The binder covers a mostly helical face of a bacterial HPr family phosphocarrier protein, together with the edge of the neighbouring sheet. This surface combines nonpolar side chains, including a phenylalanine, an isoleucine, a methionine and several alanines, with a number of lysines. All structures and binding outcomes described here come from computation, and none has been measured.

Target sequence: MKEFKYVITDAEGIHARPAGELVKAAKEFSSKITITKDGKSGDCKKIFGVMALAVKCGNEVTITVEGEDEEAAAAKIEEFMKSNM

Starting antibody Fv: VH: EVQLVQSGAEVKKPGASVKVSCKASGYTYDAYLAHWVRQAPGQGLEWIGGILVSIGLIKYRQKFQGRVTMTADTSTSTVYMELSSLRSEDTAVYYCAREDNVILPGGSDDLSEVWGQGTLVTVSS VL: DVQVTQSPSSLSASVGDRVTITCRSSQSTEELSGVIELSWYLHKPGKAPQLLIYEASNRASGVPDRFSGSGSGTDFTLTISSLQPEDFATYYCMQQVFLRSTFGQGTKVEIK

The predicted pose of the binder on its target:
């Protein structure tokens, strides 16, 4: 299991466009990828699971990755979030 | 486990409004997608609109824009659909549906979607 | 709004038959895979619709293995490998583009 935290810097938070791109990136991997905010979790492979968390600028999220490709998936998702969120 | 219970059948005159409620029983949480779908007699299913409750994102089918309002009351786990300026062609069974997009401890991996029992709205003179 | 067309509008089949229903969308689902989804529903008179297939090919919770979905882009197929008496119903495909959903016209499956 791999886990990392990230503080959202996008002024609009995780809105529809970056949420869709996150989902697309997450679907490249077989690992289970979960985003958590304030004890509520969403599946990163489902856009409304991500958006329903209502993540805003300055909020910290935890990404949890578990599976056979978890190393590659965690690295890719962290890079994606730093570049786009 | 989660059930959606809709308000009872309504009989309305043309020009009136109707407000249908859809209450979730069981777990209470505010991170879900709700849809309203109707079926008029002899017709197929027709999507009316949807609401992502946690962020208040709402979309309506274009033909209902201006006549439909969807709201949610998270304290009672209830969503509402109000349709105004009713016409006879609005006679239909109205369904609510809920997709839960937040992963809870012990939750299923498979997507599940829960539907209400339907509410018959009859519009007649 | 997206246009979604099903074929055929109705069919008659016997128990045990393989049934195939097609769905064509005016907009490709490959644009943003996490935003554009295609689903299949079963609907019987007097009952709420039931989700069968989501994301083109995934069976919903509790759906029997005889139901399968396939396709991509604009063309999708629902297959019932061995029709059962309880499968007599009307079937709908539904495309979701972001939050907006569009149902196909429906396919009524009648048992001979």
């Amino acid at each position: 299991m791999k886990e990392f935290k990230y503080v959202i810097t996008d002024a609009e938070g995780i809105h529809a466009r970056p949420a869709g791109e996150l989902v697309k990136a997450a679907k490249e991997f077989s690992s289970k990828i979960t985003i958590t905010k304030d004890g509520k979790s969403g599946d990163c492979k489902k856009i409304f699971g991500v958006m329903a968390l209502a993540v805003k600028c300055g909020n910290e999220v935890t990404i949890t990755v578990e599976g056979e490709d978890e190393e590659a998936a965690a690295a890719k998702i962290e890079e994606f979030m730093k570049s786009n969120m | 486990e989660v059930q959606l219970v809709q308000s009872g059948a309504e009989v309305k005159k043309p020009g009136a409004s109707v407000k249908v409620s859809c209450k979730a029983s069981g777990y209470t949480y505010d991170a879900y997608l709700a849809h309203w779908v109707r079926q008029a007699p002899g017709q197929g299913l027709e999507w009316i609109g949807g609401i992502l409750v946690s962020i208040g994102l709402i979309k309506y089918r274009q033909k209902f824009q201006g006549r439909v309002t969807m709201t949610a009351d998270t304290s009672t786990s209830t969503v509402y659909m109000e349709l105004s300026s009713l016409r006879s062609e609005d006679t239909a069974v109205y369904y609510c549906a809920r997709e839960d997009n937040v992963i809870l401890p012990g939750g299923s991996d498979d997507l599940s979607e829960v539907w209400g029992q339907g509410t018959l709205v009859t519009v007649s003179s | 709004d997206v246009q979604v067309t099903q074929s055929p509008s109705s069919l008659s089949a016997s128990v045990g038959d393989r049934v195939t229903i097609t769905c064509r969308s005016s907009q490709s689902t490959e644009e943003l895979s996490g935003v554009i989804e295609l689903s299949w529903y079963l609907h019987k008179p007097g009952k709420a619709p039931q989700l069968l297939i989501y994301e083109a090919s995934n069976r919903a919770s509790g759906v029997p293995d005889r139901f399968s979905g396939s396709g991509s882009g604009t063309d999708f197929t629902l297959t019932i490998s061995s029709l059962q008496p309880e499968d007599f119903a009307t079937y709908y495909c539904m495309q979701q583009v972001f939050l907006r959903s569009t149902f196909g016209q429906g396919t009524k499956v009648e048992i001979k």

Binder residues carry the prefix H: (heavy chain) or L: (light chain), and residues without a prefix belong to the target. Numbering is sequential along each chain. Every mutant is compared with the parent, the best design up to that point, which changes only where stated.

L:G34S, in CDR-L1, scores about level with the parent. The glycine only grazes Val23, Lys27 and Ile47, whereas serine hydrogen-bonds to the backbone of Gly20 and rests against Gly20, Val23 and Lys24. These closer contacts bring no evident gain, perhaps because burying a hydroxyl costs about as much as its hydrogen bond returns.

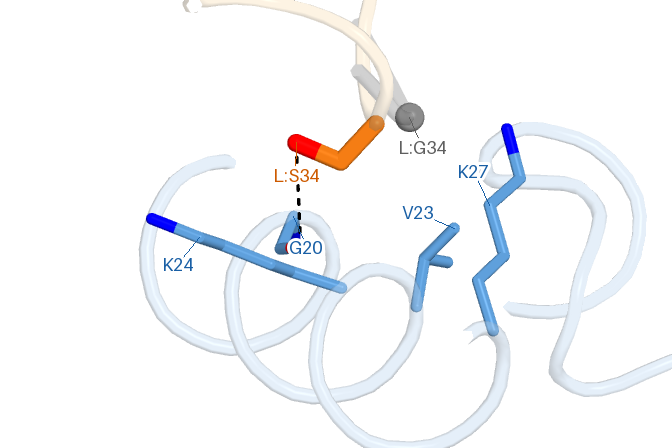
L:G34S, with the old residue in gray, the new side chain in orange and the target's Gly20, Val23, Lys24 and Lys27 in blue. Dashes in these pictures mark polar contacts in a single prediction; the text counts only contacts that most of the models share.

With H:L52R, in CDR-H2, the modelled interface deteriorates. Leucine lies against Phe48, Met51 and Ala52, a nonpolar patch that is probably a poor home for a long, charged side chain. The mutant cannot be placed reliably on the target, so the arginine's contacts are unknown.

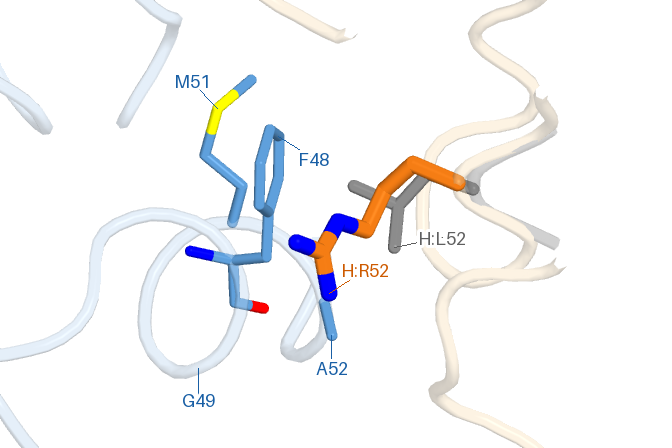
H:L52R overlaid on the parent's pose, beside Phe48, Gly49, Met51 and Ala52.

The CDR-H1 mutant H:A31G scores above the parent and takes its place. Alanine sits against Ala52, which glycine hardly reaches, while elsewhere L:Glu55 gains a salt bridge to Lys46. Removing the methyl group may let the loop, or the whole Fv, settle more comfortably.

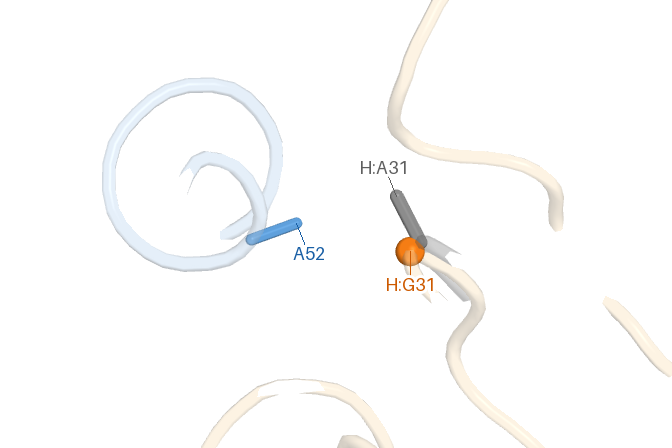
H:A31G next to the target's Ala52.

H:S54F, in CDR-H2, is expected to be a weaker binder. Serine hydrogen-bonds to the backbone of Ala52, whereas the phenyl ring cannot and only brushes that residue. The binder shifts, and although L:Glu55 gains a salt bridge to Lys27, H:Tyr29 leaves Lys40 and H:Leu52 leaves Met51 and Ala52. A small hydrogen-bond donor seems better suited to this stretch of backbone.

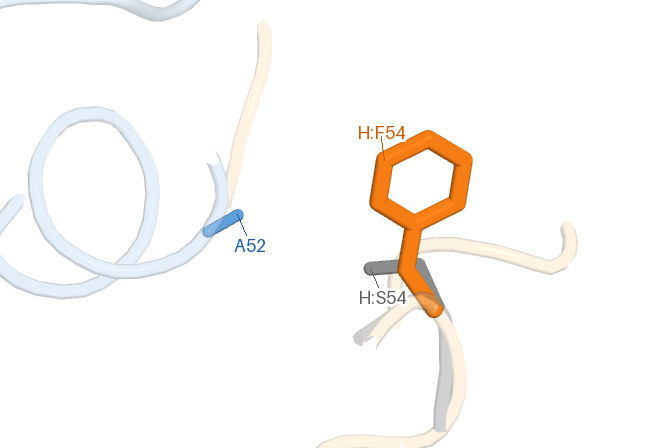
H:S54F near Ala52, with the parent superposed on the mutant's pose.

The substitution H:G31I scores below the parent. For all its bulk, isoleucine makes only glancing contact with Lys40 and Ala52, little more than glycine's light touch on Ala52. The pose changes, separating H:Tyr29 from Lys40 and H:Val102 from Lys40 and Ala52. With glycine ahead of both alanine and isoleucine, there appears to be little room here.

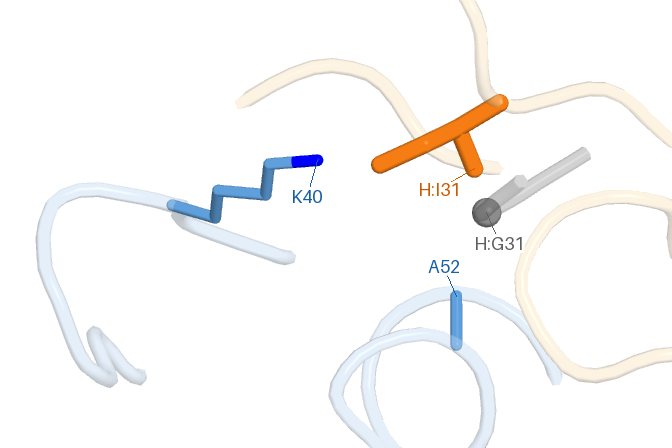
H:G31I with Lys40 and Ala52.

H:L52N scores far below the parent. Asparagine is close to leucine in size, but it offers a polar amide where leucine presents hydrocarbon to Phe48, Met51 and Ala52. Lost hydrophobic packing is the likely cause, though the mutant's position on the target is too uncertain to show this.

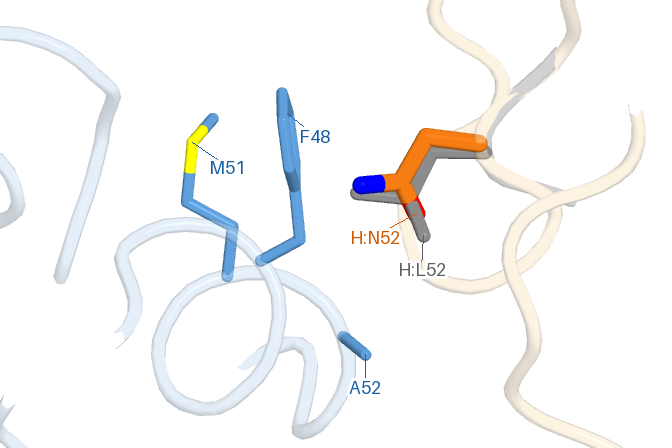
H:L52N placed on the parent's pose, with Phe48, Met51 and Ala52.

L:E37P, in CDR-L1, leaves the modelled interface about as good as before. Glutamate has only a marginal contact with Lys27 in this parent, and proline has no consistent target contact. L:Ser33 picks up Val23 and L:Val35 picks up Lys27, while L:Phe98 loses Ile47. The glutamate stays, although it appears dispensable.

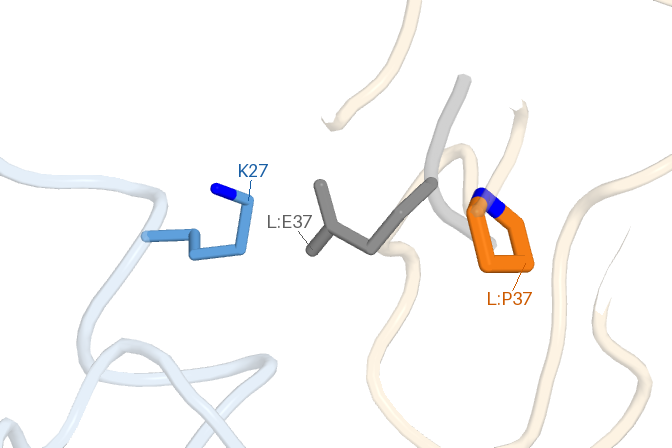
L:E37P and the target's Lys27.

In CDR-H3, H:I103S is expected to give a weaker binder. Both residues make the same main-chain hydrogen bond to the backbone of Ser41, so the local contact does not explain the result. Further away, L:Phe98 comes off Phe48. One possibility is that the β-branched isoleucine helps hold the loop extended against the target's strand.

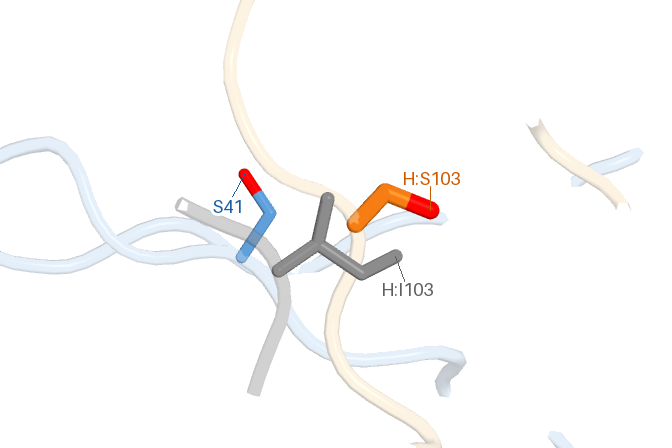
H:I103S alongside Ser41.

The modelled interface improves with L:Q96R, in CDR-L3, and this mutant becomes the parent. Glutamine scarcely reaches Phe48, while arginine lies against it. Arginine's longer chain and flat guanidinium group are well suited to meeting an aromatic ring, and with no new salt bridge to the target, packing is the likelier source of the gain.

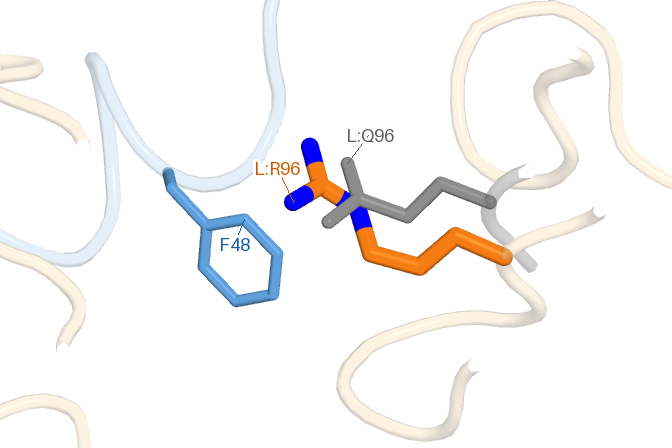
L:Q96R beside Phe48.

L:E55W, in CDR-L2, scores far below the parent. Glutamate lies at the edge of contact with Lys27 and Lys46. Tryptophan presses against Lys45 and Lys46, and L:Arg96 loses its contact with Phe48. Among these lysines, a negative charge is probably worth more than the added surface of a large ring.

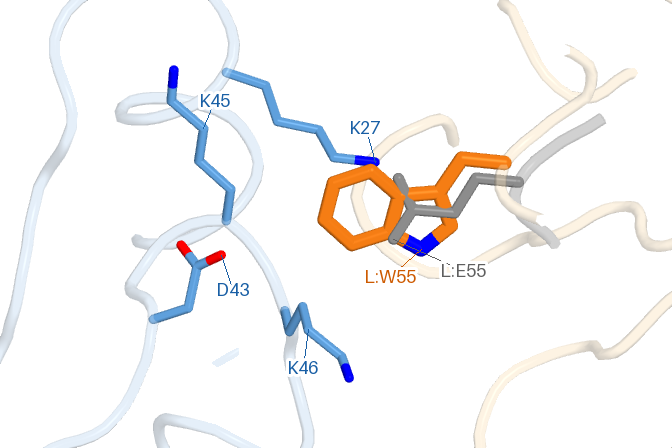
L:E55W among Lys27, Asp43, Lys45 and Lys46.

The mutant L:R96Y is expected to be a much weaker binder. Arginine's packing against Phe48 disappears, and tyrosine finds no lasting contact with the target. Taken with the glutamine result, this suggests that reaching Phe48 from here takes both length and flexibility.

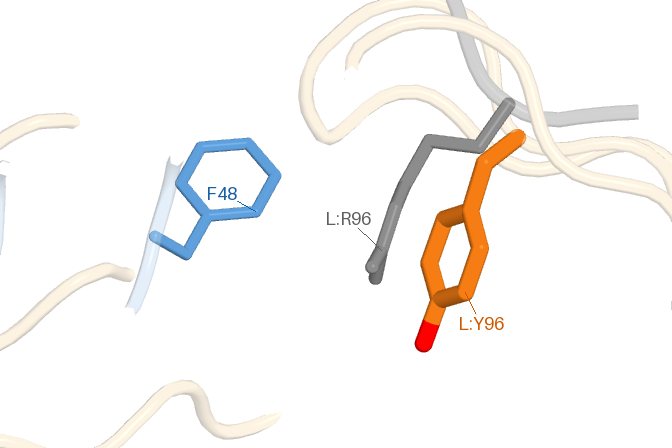
L:R96Y with the target's Phe48.

With L:L99Q, also in CDR-L3, the modelled interface deteriorates sharply. Glutamine still meets Phe48, as leucine does, but the adjacent L:Phe98 loses Ala16, Ile47 and Phe48. A new contact between L:Val35 and Val23 does not compensate. The polar amide may unsettle the hydrophobic cluster around it.

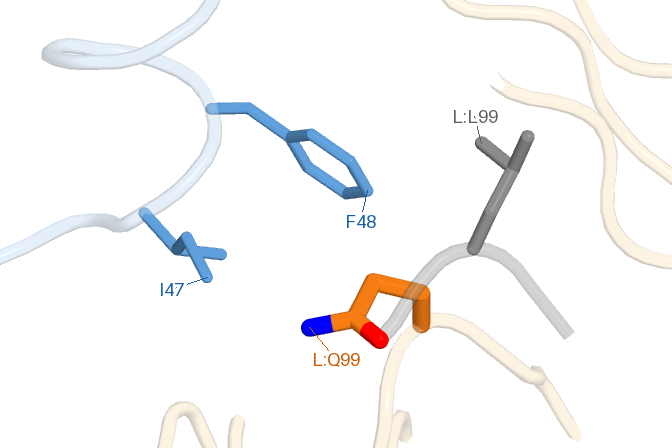
L:L99Q near Ile47 and Phe48.

H:V102T, in CDR-H3, scores far below the parent. Valine nestles against Lys40, Ala52 and Leu53, whereas threonine merely skims Ser41. H:Asp30 gains a salt bridge to Lys40, but H:Ile55 loses Met51 and H:Pro105 loses Gly39. Since valine and threonine have nearly the same shape, the penalty probably comes from putting a hydroxyl where a methyl group was buried.

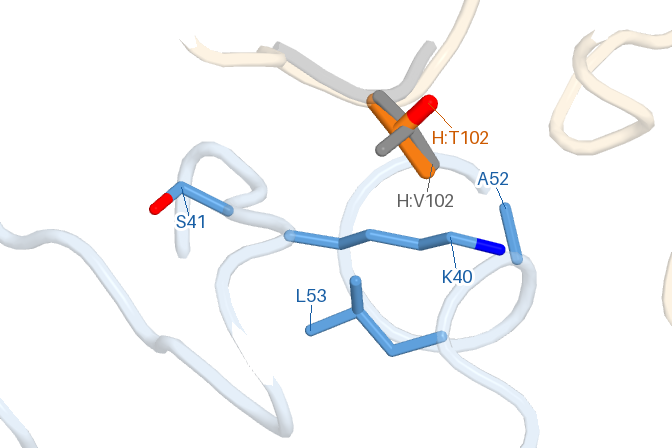
H:V102T with Lys40, Ser41, Ala52 and Leu53.

For H:L52Y, a much weaker binder is expected. Tyrosine keeps leucine's contacts with Phe48 and Ala52 but misses Met51, and the binder moves. L:Val35 gains Val23, while H:Ile55 parts from Met51 and H:Val102 from Lys40 and Ala52. The ring seems too bulky to fit without displacing its neighbours.

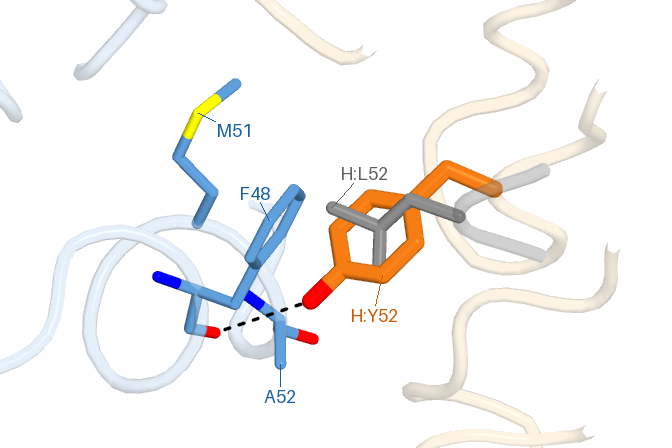
H:L52Y beside Phe48, Met51 and Ala52.

The modelled interface deteriorates greatly with L:L99W. Tryptophan touches Met51 as well as leucine's partner Phe48, but L:Phe98 loses Ile47, H:Val102 loses Lys40 and H:Pro105 loses Gly39. Together with the glutamine mutant, this suggests that the position needs moderate size as well as nonpolar character.

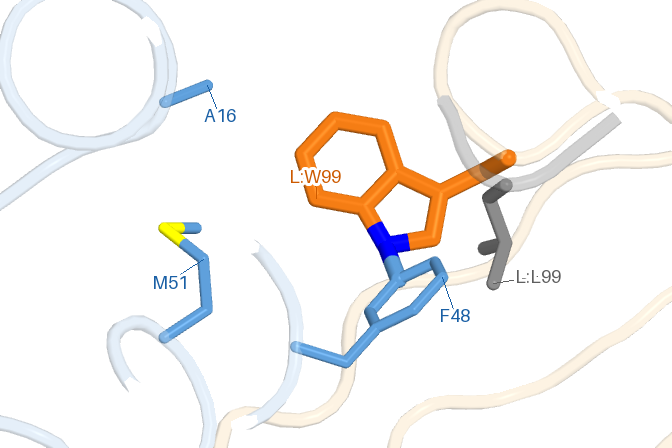
L:L99W with Ala16, Phe48 and Met51.

H:L52I scores far below the parent. Isoleucine retains Phe48 and Ala52 but lacks leucine's contact with Met51. The two residues differ only in where they branch, so hydrophobicity alone is apparently not enough. With arginine, asparagine and tyrosine also behind, the site seems to select leucine's particular shape.

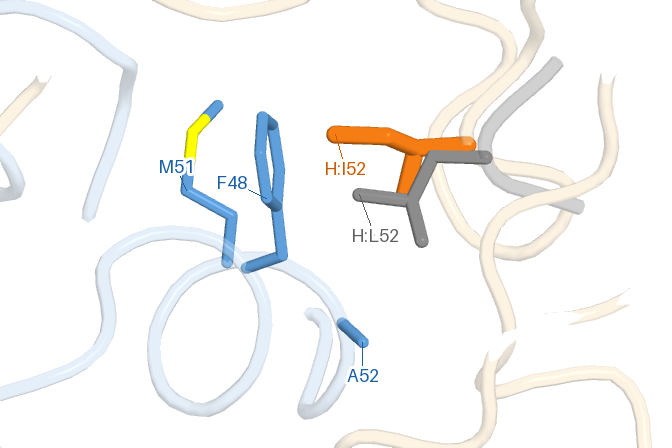
H:L52I next to Phe48, Met51 and Ala52.

H:I103S, now made in the parent carrying L:Arg96, is expected to be a much weaker binder. This time the main-chain hydrogen bond to Ser41 is lost, leaving serine in faint contact with Ser41, Gly42 and Asp43. The Fv repositions, H:Ile55 loses Met51, and H:Val102 loses Ala52 and Leu53. Both serine results fit the idea that isoleucine supports the loop's conformation.

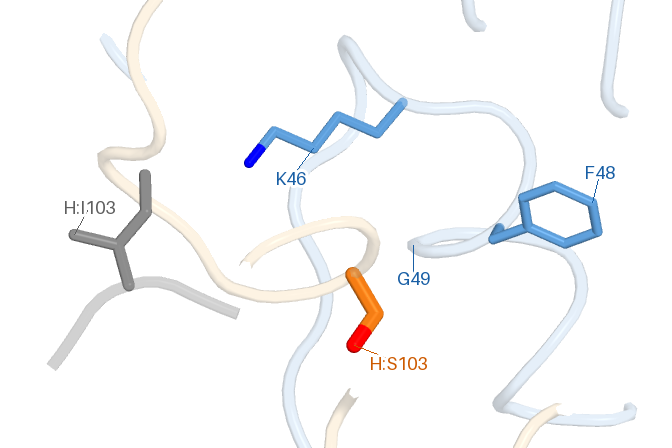
H:I103S with Lys46, Phe48 and Gly49, the parent being superposed on the mutant's pose.

H:N101F, in CDR-H3, scores above the parent and is carried forward. Asparagine contacts only Phe48, while phenylalanine spans Lys46, Phe48 and Gly49. H:Tyr29 gains a hydrogen bond to the Ala52 backbone and L:Leu32 meets Ala16, although H:Leu52 gives up Met51 and L:Arg96 gives up Phe48. The ring plausibly suits the surface formed by an aromatic residue, a glycine and a lysine's hydrocarbon stem.

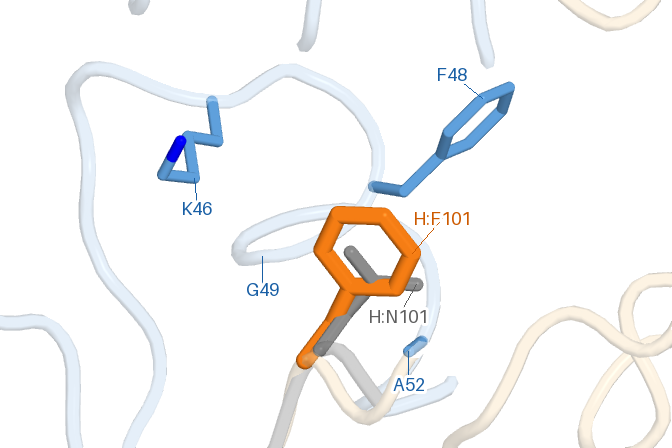
H:N101F with Lys46, Phe48, Gly49 and Ala52.

The best design of the series combines H:A31G, L:Q96R and H:N101F. It scores far above the starting Fv, and its interface is predicted with confidence.

Final design: VH: EVQLVQSGAEVKKPGASVKVSCKASGYTYDGYLAHWVRQAPGQGLEWIGGILVSIGLIKYRQKFQGRVTMTADTSTSTVYMELSSLRSEDTAVYYCAREDFVILPGGSDDLSEVWGQGTLVTVSS VL: DVQVTQSPSSLSASVGDRVTITCRSSQSTEELSGVIELSWYLHKPGKAPQLLIYEASNRASGVPDRFSGSGSGTDFTLTISSLQPEDFATYYCMQRVFLRSTFGQGTKVEIK

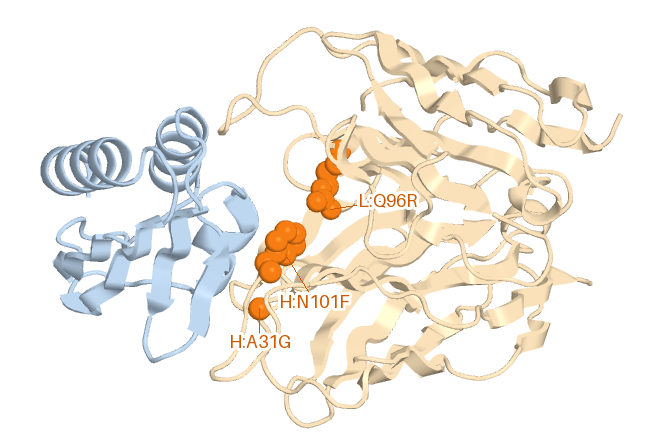
The final complex, with the target in pale blue, the binder in pale orange and the side chains that differ from the start as orange spheres.

Against this target, the predictions favor a closely fitted nonpolar cover over the helix bearing Ile47, Phe48, Met51 and Ala52. H:Leu52, H:Phe101, L:Phe98 and L:Leu99 surround Phe48, while H:Ile55 and H:Val102 extend the cover to Met51, Leu53 and Ala54. Of the residues compared, leucine is preferred at H:52 and L:99, valine at H:102, phenylalanine at H:101 and glycine at H:31. Arginine is preferred at L:96, although its packing against Phe48 does not persist in the final design.

Around this core, the predictions favor hydrogen bonds to the target's backbone: from a small serine at H:54 to Ala52, and from the main chain of H:103 to Ser41, with isoleucine as the side chain there. They also favor an acidic residue at L:55, which ends up paired with Lys27 and Lys46. H:Asp109 makes a similar pair with Lys32, though its contribution is untested. L:34 and L:37 tolerate the substitutions tried.

The changes to avoid are polar groups at H:52, H:102, H:103 and L:99, extra bulk at H:31, H:52, H:54, L:55 and L:99, tyrosine at L:96, and even altered branching at H:52. In these models, a side chain that gains contacts of its own can still be a poor trade when other residues lose theirs.